The target is a cupin domain-containing protein from Polynucleobacter.

Target sequence: MDQEIFKLALLEKGLPEPILIERKAGQMGEHSHPFEANALILDGNITLTIDGFSTQYNPGDVFHLLPHIKHSESYGPQGVQYLVSRKEAKN

Starting antibody Fv, with heavy (HC) and light (LC) chains each numbered sequentially: VH: EVQLVESGGGLVQPGGSLRLSCAASGFTFSDYLMNWVRQAPGKGLEWVSYISDKSLVIYYADSVKGRFTISRDNAKNSLYLQMNSLRAEDTAVYYCARGYEFEDGETIQGIMGYWGQGTLVTVSS VL: DIVMTQSPLSLPVTPGEPASISCRSSQSLFGSDDYSLLDWYLQKPGQSPQLLIYLASKRFSGVPDRFSGSGSGTDFTLKISRVEAEDVGVYYCMQFSGKHTFGQGTRLEIK

Folding the sequences together gives this model.
Amino acid sequence: MDQEIFKLALLEKGLPEPILIERKAGQMGEHSHPFEANALILDGNITLTIDGFSTQYNPGDVFHLLPHIKHSESYGPQGVQYLVSRKEAKN
Amino acid sequence: EVQLVESGGGLVQPGGSLRLSCAASGFTFSDYLMNWVRQAPGKGLEWVSYISDKSLVIYYADSVKGRFTISRDNAKNSLYLQMNSLRAEDTAVYYCARGYEFEDGETIQGIMGYWGQGTLVTVSS
Amino acid sequence: DIVMTQSPLSLPVTPGEPASISCRSSQSLFGSDDYSLLDWYLQKPGQSPQLLIYLASKRFSGVPDRFSGSGSGTDFTLKISRVEAEDVGVYYCMQFSGKHTFGQGTRLEIK
């Protein structure tokens, strides 16, 4: 997905403007967070594992993570850069 | 010691062009997002543009979009601002700033911890 | 676009007394459950701006602990617990949710 298309899709859904995030190669154990995330991968890769199922996201891929969903993350050998819209859950 | 040195400012007529440069030293330039921020005489700060470390993300203030182009050359540790179709309201001191900080295992945009001394651009007929 | 509004715009203070500067955004600056997308900068007379507080509440390296930031969502505050003569200058908040926007600035002066 193109960056401008991604930003327009966020705007149409009333989601926050995305911020640029970078993570170095590595991993993060199982956790959850109180915000919804919509992310476009720009460089490197990230793998999300949810309930034992892993999905790798590469440049141009988008992922969507609902609030409070337990997941773990791993970042490729070159890390990952992505644009992410984070919307705080109401509760 | 982090150093940022702007150059290329000067007097230019409305409709003219100028190219600003920012020379970086004392850090690994290719790891950092870079900003341009300007300040008109006697006025407040106005963010102009940023460019991510790999140039994959570029944002502009609405006031300059379509007229200014930010770029970088990581091999030369240099940040650039090409300014076209200049107007009187573009008269300002232009600062380059390193924008980046590590928090909770992630590096995010914003957070301009290091600034140059600025270069003056005057747009006048 | 996100509008940033500071108050007061002019802040005369007596040395040794506290000072407080408010910054309000037209939209939430939520970054994560741990931070907001807001910085505070100081520009002393004749100098380039310098970062004071990042992510609403974190002090930048070398910034005295008399400076503190607080707030979340749309309302943010910079506090100086005991103003010193060297604190004179213009204070700016800045949001960085995508495009970056400064507030108008607050001029702190010793009276």

All structures and binding outcomes here come from computation, not experiment.

## Variant 1

Q: LC Phe96, in CDR-L3, only grazes target Ile19. What does LC Phe96Leu do?

A: It is expected to help, and this variant becomes the template. Leucine also just grazes Ile19, but HC Thr107 now packs against target Glu22, and HC Gln109 shifts from target Ile19 to Leu20. The smaller side chain may let CDR-H3 settle differently.

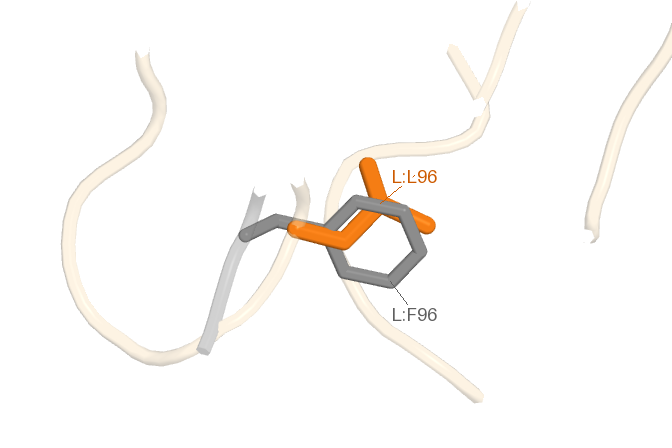
LC Phe96Leu, with no target residue near enough to draw; close-ups show old side chains in gray, new ones in orange and target residues in blue. Here and below, any dashes link polar atoms that lie close in one sampled model; the text counts only contacts that most of the models share.

## Variant 2

Q: HC Tyr50, in CDR-H2, has no stable contact with the target. How does HC Tyr50Arg fare?

A: On this template it is expected to hurt badly. Arginine makes no stable contact either. LC Phe30 gains packing on target Lys87, but HC Thr107 loses its packing on Glu22 and LC Gly31 its hydrogen bond to Arg86, suggesting an indirect effect on the loops.

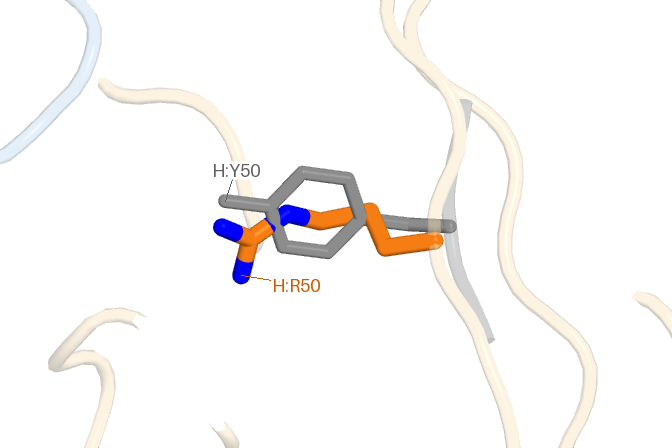
HC Tyr50Arg, with no target residue within drawing range.

## Variant 3

Q: In CDR-L1, the backbone of LC Gly31 hydrogen-bonds to target Arg86. What follows from LC Gly31Lys?

A: The mutation is expected to hurt greatly. The hydrogen bond disappears and lysine places a positive charge beside Arg86, so repulsion is a likely cause.

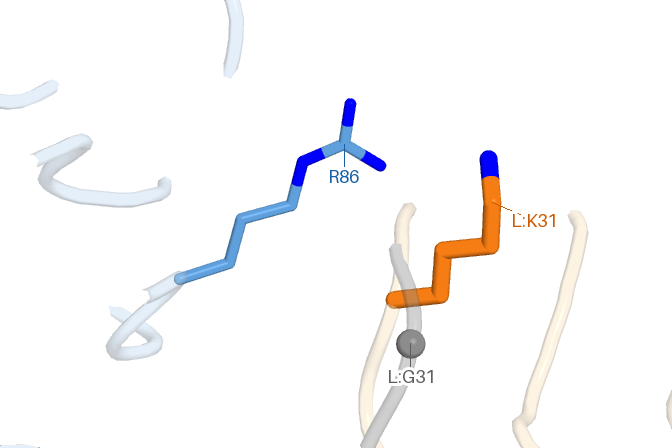
LC Gly31Lys with target Arg86.

## Variant 4

Q: HC Thr107, in CDR-H3, packs against target Glu22 and shares a backbone-to-backbone hydrogen bond with it. What about HC Thr107Ser?

A: It is expected to make little difference, and the template stands. Serine keeps both contacts, so threonine's methyl group appears dispensable.

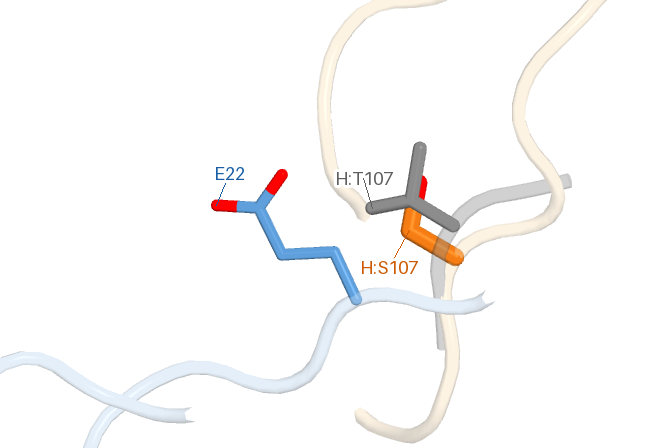
HC Thr107Ser with target Glu22.

## Variant 5

Q: LC Tyr35, in CDR-L1, hydrogen-bonds to target Arg86. What is the effect of LC Tyr35Phe?

A: This is expected to hurt. Phenylalanine lacks the hydroxyl and only brushes Arg86, so the missing hydrogen bond probably accounts for the decline.

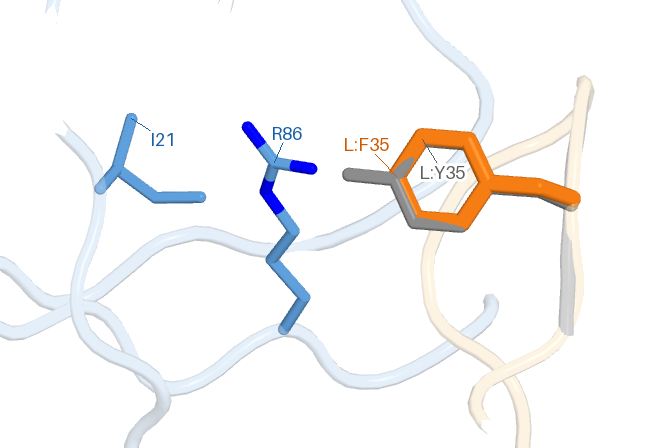
LC Tyr35Phe with target Ile21 and Arg86.

## Variant 6

Q: HC Tyr59, in CDR-H2, hydrogen-bonds to target Lys7, while HC Gly99, in CDR-H3, has no lasting target contact. What happens with HC Tyr59Ala and HC Gly99Asn together?

A: The pair is expected to help, and both mutations join the template. Neither new residue holds a target contact. HC Gln109 gains a backbone-to-backbone hydrogen bond with target Leu20, but that also appeared in variants 4 and 5 without benefit. The contacts leave the gain unexplained, and neither mutation can be credited alone.

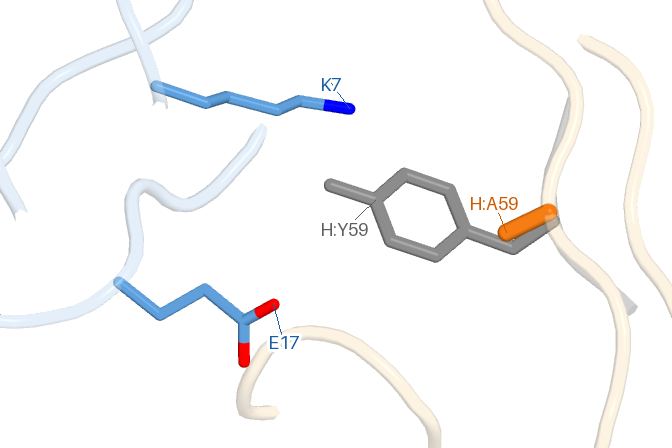
HC Tyr59Ala with target Lys7 and Glu17.

## Variant 7

Q: LC Phe30, in CDR-L1, lies against target Phe35, Arg86 and Glu88. How does LC Phe30Ile compare?

A: It is expected to hurt severely. Isoleucine keeps only a faint contact with Glu88. Hydrophobicity alone seems insufficient: the broad aromatic ring is probably needed to span all three residues.

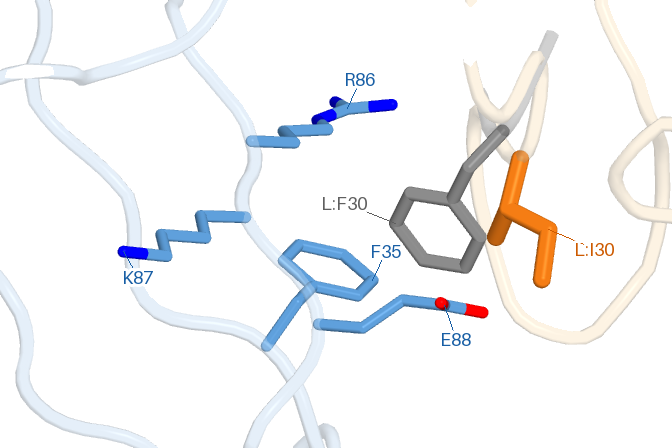
LC Phe30Ile with target Phe35, Arg86, Lys87 and Glu88.

## Variant 8

Q: HC Glu103, in CDR-H3, lightly touches target Lys24. What does HC Glu103Pro bring?

A: Proline here is expected to hurt a great deal. It makes no stable target contact, and although a few contacts form elsewhere, HC Glu106 loses its salt bridge to target Arg86 and HC Gln109 its hydrogen bond to Glu22. Proline's rigid backbone may reshape the loop.

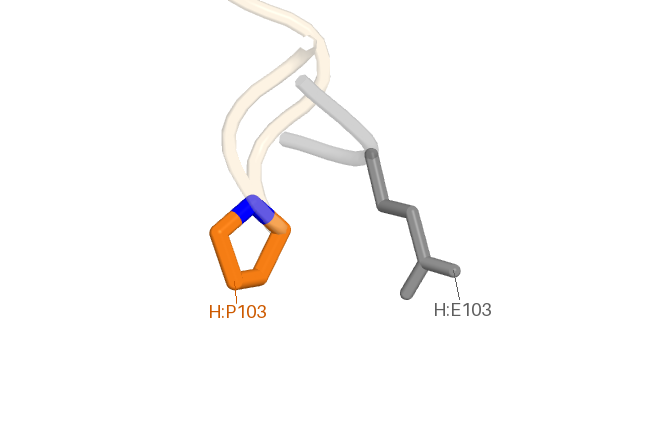
HC Glu103Pro, with no target residue close enough to show.

## Variant 9

Q: The ring of LC Phe30 covers target Phe35, Arg86 and Glu88. What comes of LC Phe30Asp?

A: This is expected to hurt sharply. The packing vanishes, and aspartate sits near the similarly charged Glu88. As with isoleucine, losing the ring is the likely problem, perhaps compounded by repulsion.

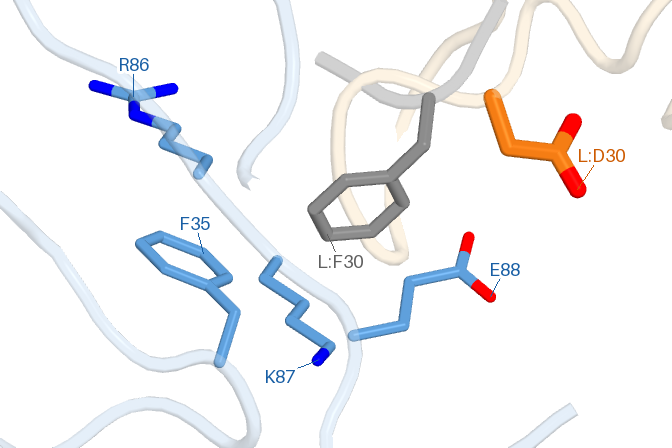
LC Phe30Asp with target Phe35, Arg86, Lys87 and Glu88.

## Variant 10

Q: HC Ser52, in CDR-H2, makes only glancing contact with target Leu20. How does HC Ser52Tyr turn out?

A: It is expected to hurt considerably. Tyrosine packs on Leu20 and Glu22 and hydrogen-bonds to Glu22, but HC Asp53 loses its hydrogen bond to target Gln81 and HC Glu101 its salt bridge to Lys24. The bulky ring may push its neighbors out of place.

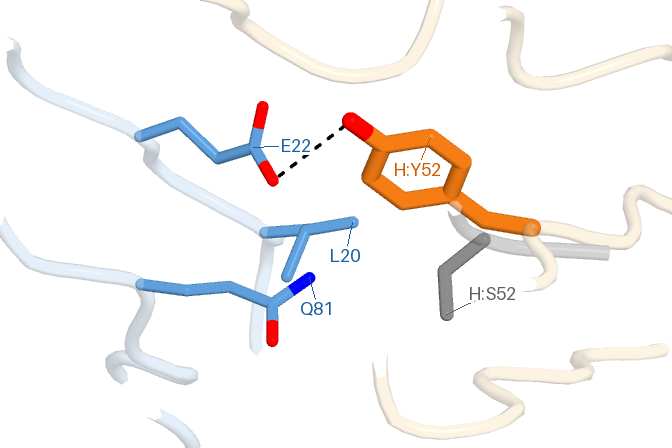
HC Ser52Tyr with target Leu20, Glu22 and Gln81.

## Variant 11

Q: HC Tyr50 still has no stable target contact. What does HC Tyr50Arg do on a template carrying HC Ala59 and Asn99?

A: Here it is expected to help, and it is carried forward. Arginine again makes no stable contact, but HC Leu33 now packs on target Leu20 and Glu22, and HC Gln109 on Ile19, while HC Glu106 lets go of Ile21 and Arg86. The contrast with variant 2 suggests that one or both intervening mutations alter how arginine fits among the loops.

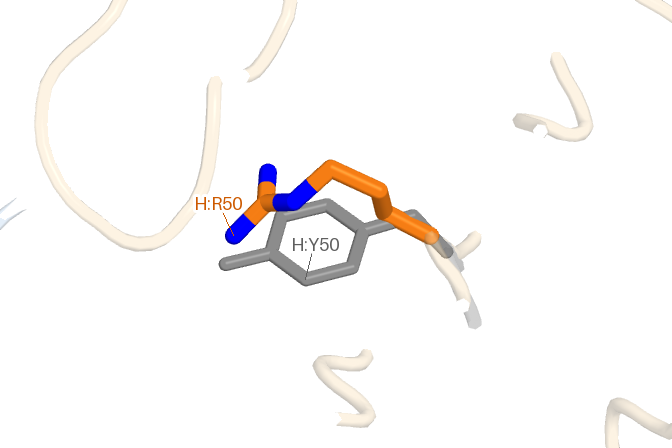
HC Tyr50Arg, with no target residue near enough to appear.

## Variant 12

Q: HC Thr107 pairs with target Glu22, backbone to backbone. What is the result of HC Thr107Arg?

A: The mutation is expected to hurt badly. Arginine keeps the backbone bond and packs on Glu22 and Lys24, but brings its positive charge close to Lys24, whose salt bridge with HC Glu101 breaks. Since serine was tolerated, length and charge are the likely trouble.

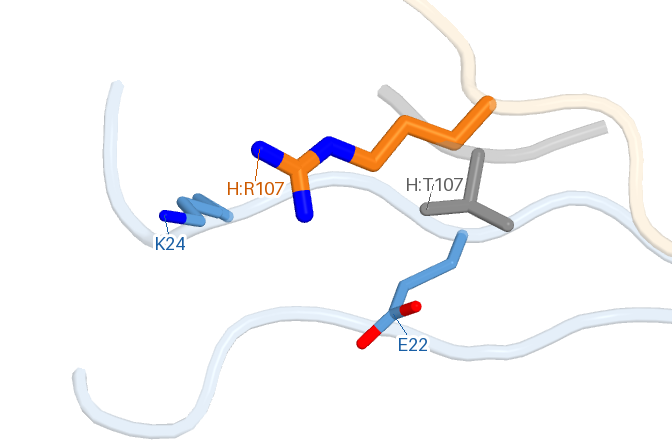
HC Thr107Arg with target Glu22 and Lys24.

## Variant 13

Q: HC Leu33, in CDR-H1, rests against target Leu20 and Glu22. What does HC Leu33Lys change?

A: It is expected to hurt greatly. Lysine forms a salt bridge with Glu22 but gives up leucine's packing. The bonds from HC Glu101 to target Lys24 and from HC Leu56 to Gln3 also go. One new charge pair apparently cannot repay these losses.

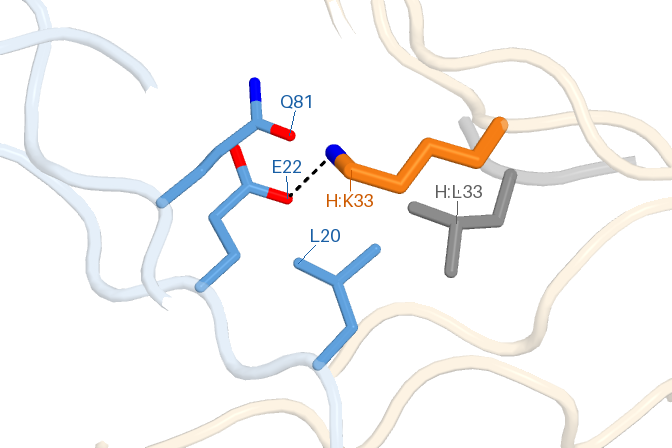
HC Leu33Lys with target Leu20, Glu22 and Gln81.

## Variant 14

Q: HC Glu106, in CDR-H3, packs on target Arg23 and forms a salt bridge with it, while LC Gly31 bonds to Arg86 through its backbone. How do HC Glu106Arg and LC Gly31Tyr fare together?

A: Together they are expected to hurt. The new arginine still packs on Arg23, but now with a like charge. The tyrosine keeps the backbone bond and packs on target Ile19 and Arg86, while LC Phe30 and Tyr35 lose their contacts with Arg86. Repulsion, crowding or both could be responsible.

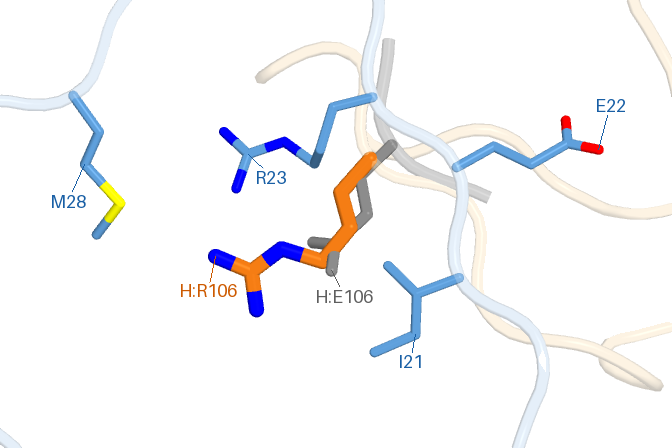
HC Glu106Arg with target Ile21, Glu22, Arg23 and Met28.

## Variant 15

Q: HC Asp53, in CDR-H2, sits near the similarly charged target Glu22. What happens with HC Asp53Arg?

A: It is expected to hurt, so the template is kept. Arginine forms a salt bridge with Glu22 and packs on Glu22 and Gln81. These contacts look favorable and do not explain the outcome.

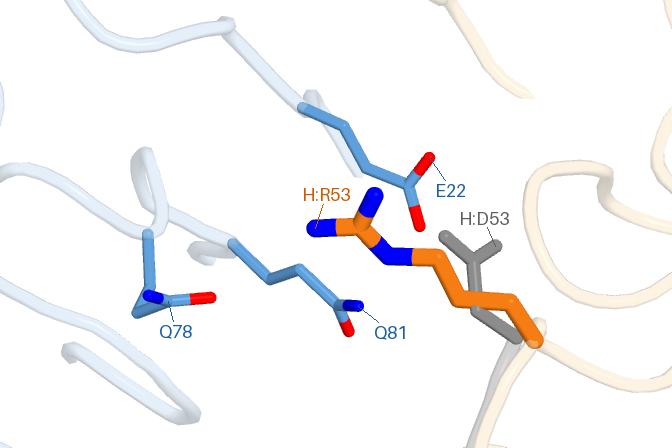
HC Asp53Arg with target Glu22, Gln78 and Gln81.

## The resulting design

Q: Which design comes out best?

A: Variant 11, carrying LC Phe96Leu and HC Tyr50Arg, Tyr59Ala and Gly99Asn. It is predicted to bind far better than the starting design, with a confidently modelled interface.

Final sequence: VH: EVQLVESGGGLVQPGGSLRLSCAASGFTFSDYLMNWVRQAPGKGLEWVSRISDKSLVIAYADSVKGRFTISRDNAKNSLYLQMNSLRAEDTAVYYCARNYEFEDGETIQGIMGYWGQGTLVTVSS VL: DIVMTQSPLSLPVTPGEPASISCRSSQSLFGSDDYSLLDWYLQKPGQSPQLLIYLASKRFSGVPDRFSGSGSGTDFTLKISRVEAEDVGVYYCMQLSGKHTFGQGTRLEIK

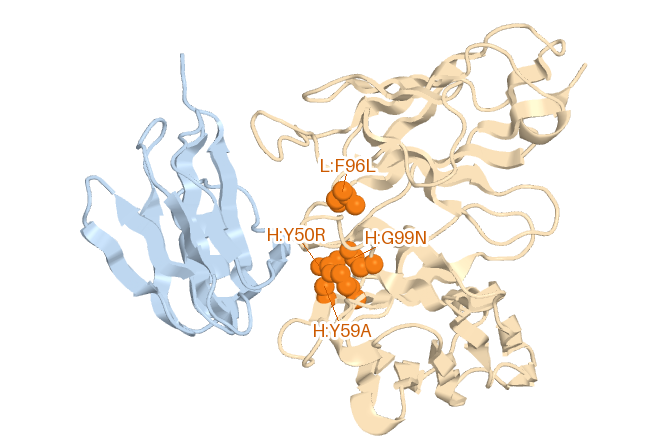
The final complex, with the target in pale blue, the binder in pale orange and side chains that differ from the start as orange spheres.

## What the target wants

Q: What do the predictions favor in a binder?

A: Around target Phe35, Arg86 and Glu88, they favor an aromatic ring at LC 30, glycine at LC 31 and a tyrosine hydroxyl at LC 35.

Along the target strand from Ile19 to Arg23, they favor backbone pairing by HC Gln109 and a small residue at HC 107, with hydrophobic packing from HC Leu33 and a small side chain at HC 52. Acidic HC Glu106 and Glu101 complement target Arg23 and Lys24, and the salt bridge from HC Lys54 to target Asp43 persists, though none of these three binder residues was mutated alone.

The predictions disfavor positive charges beside target Arg86 or Lys24, proline at HC 103, and long basic side chains at HC 33 or 53, even when they pair with target Glu22. Every gain came from positions with little or no target contact afterward, so these supporting positions deserve exploring, and retesting when the template changes.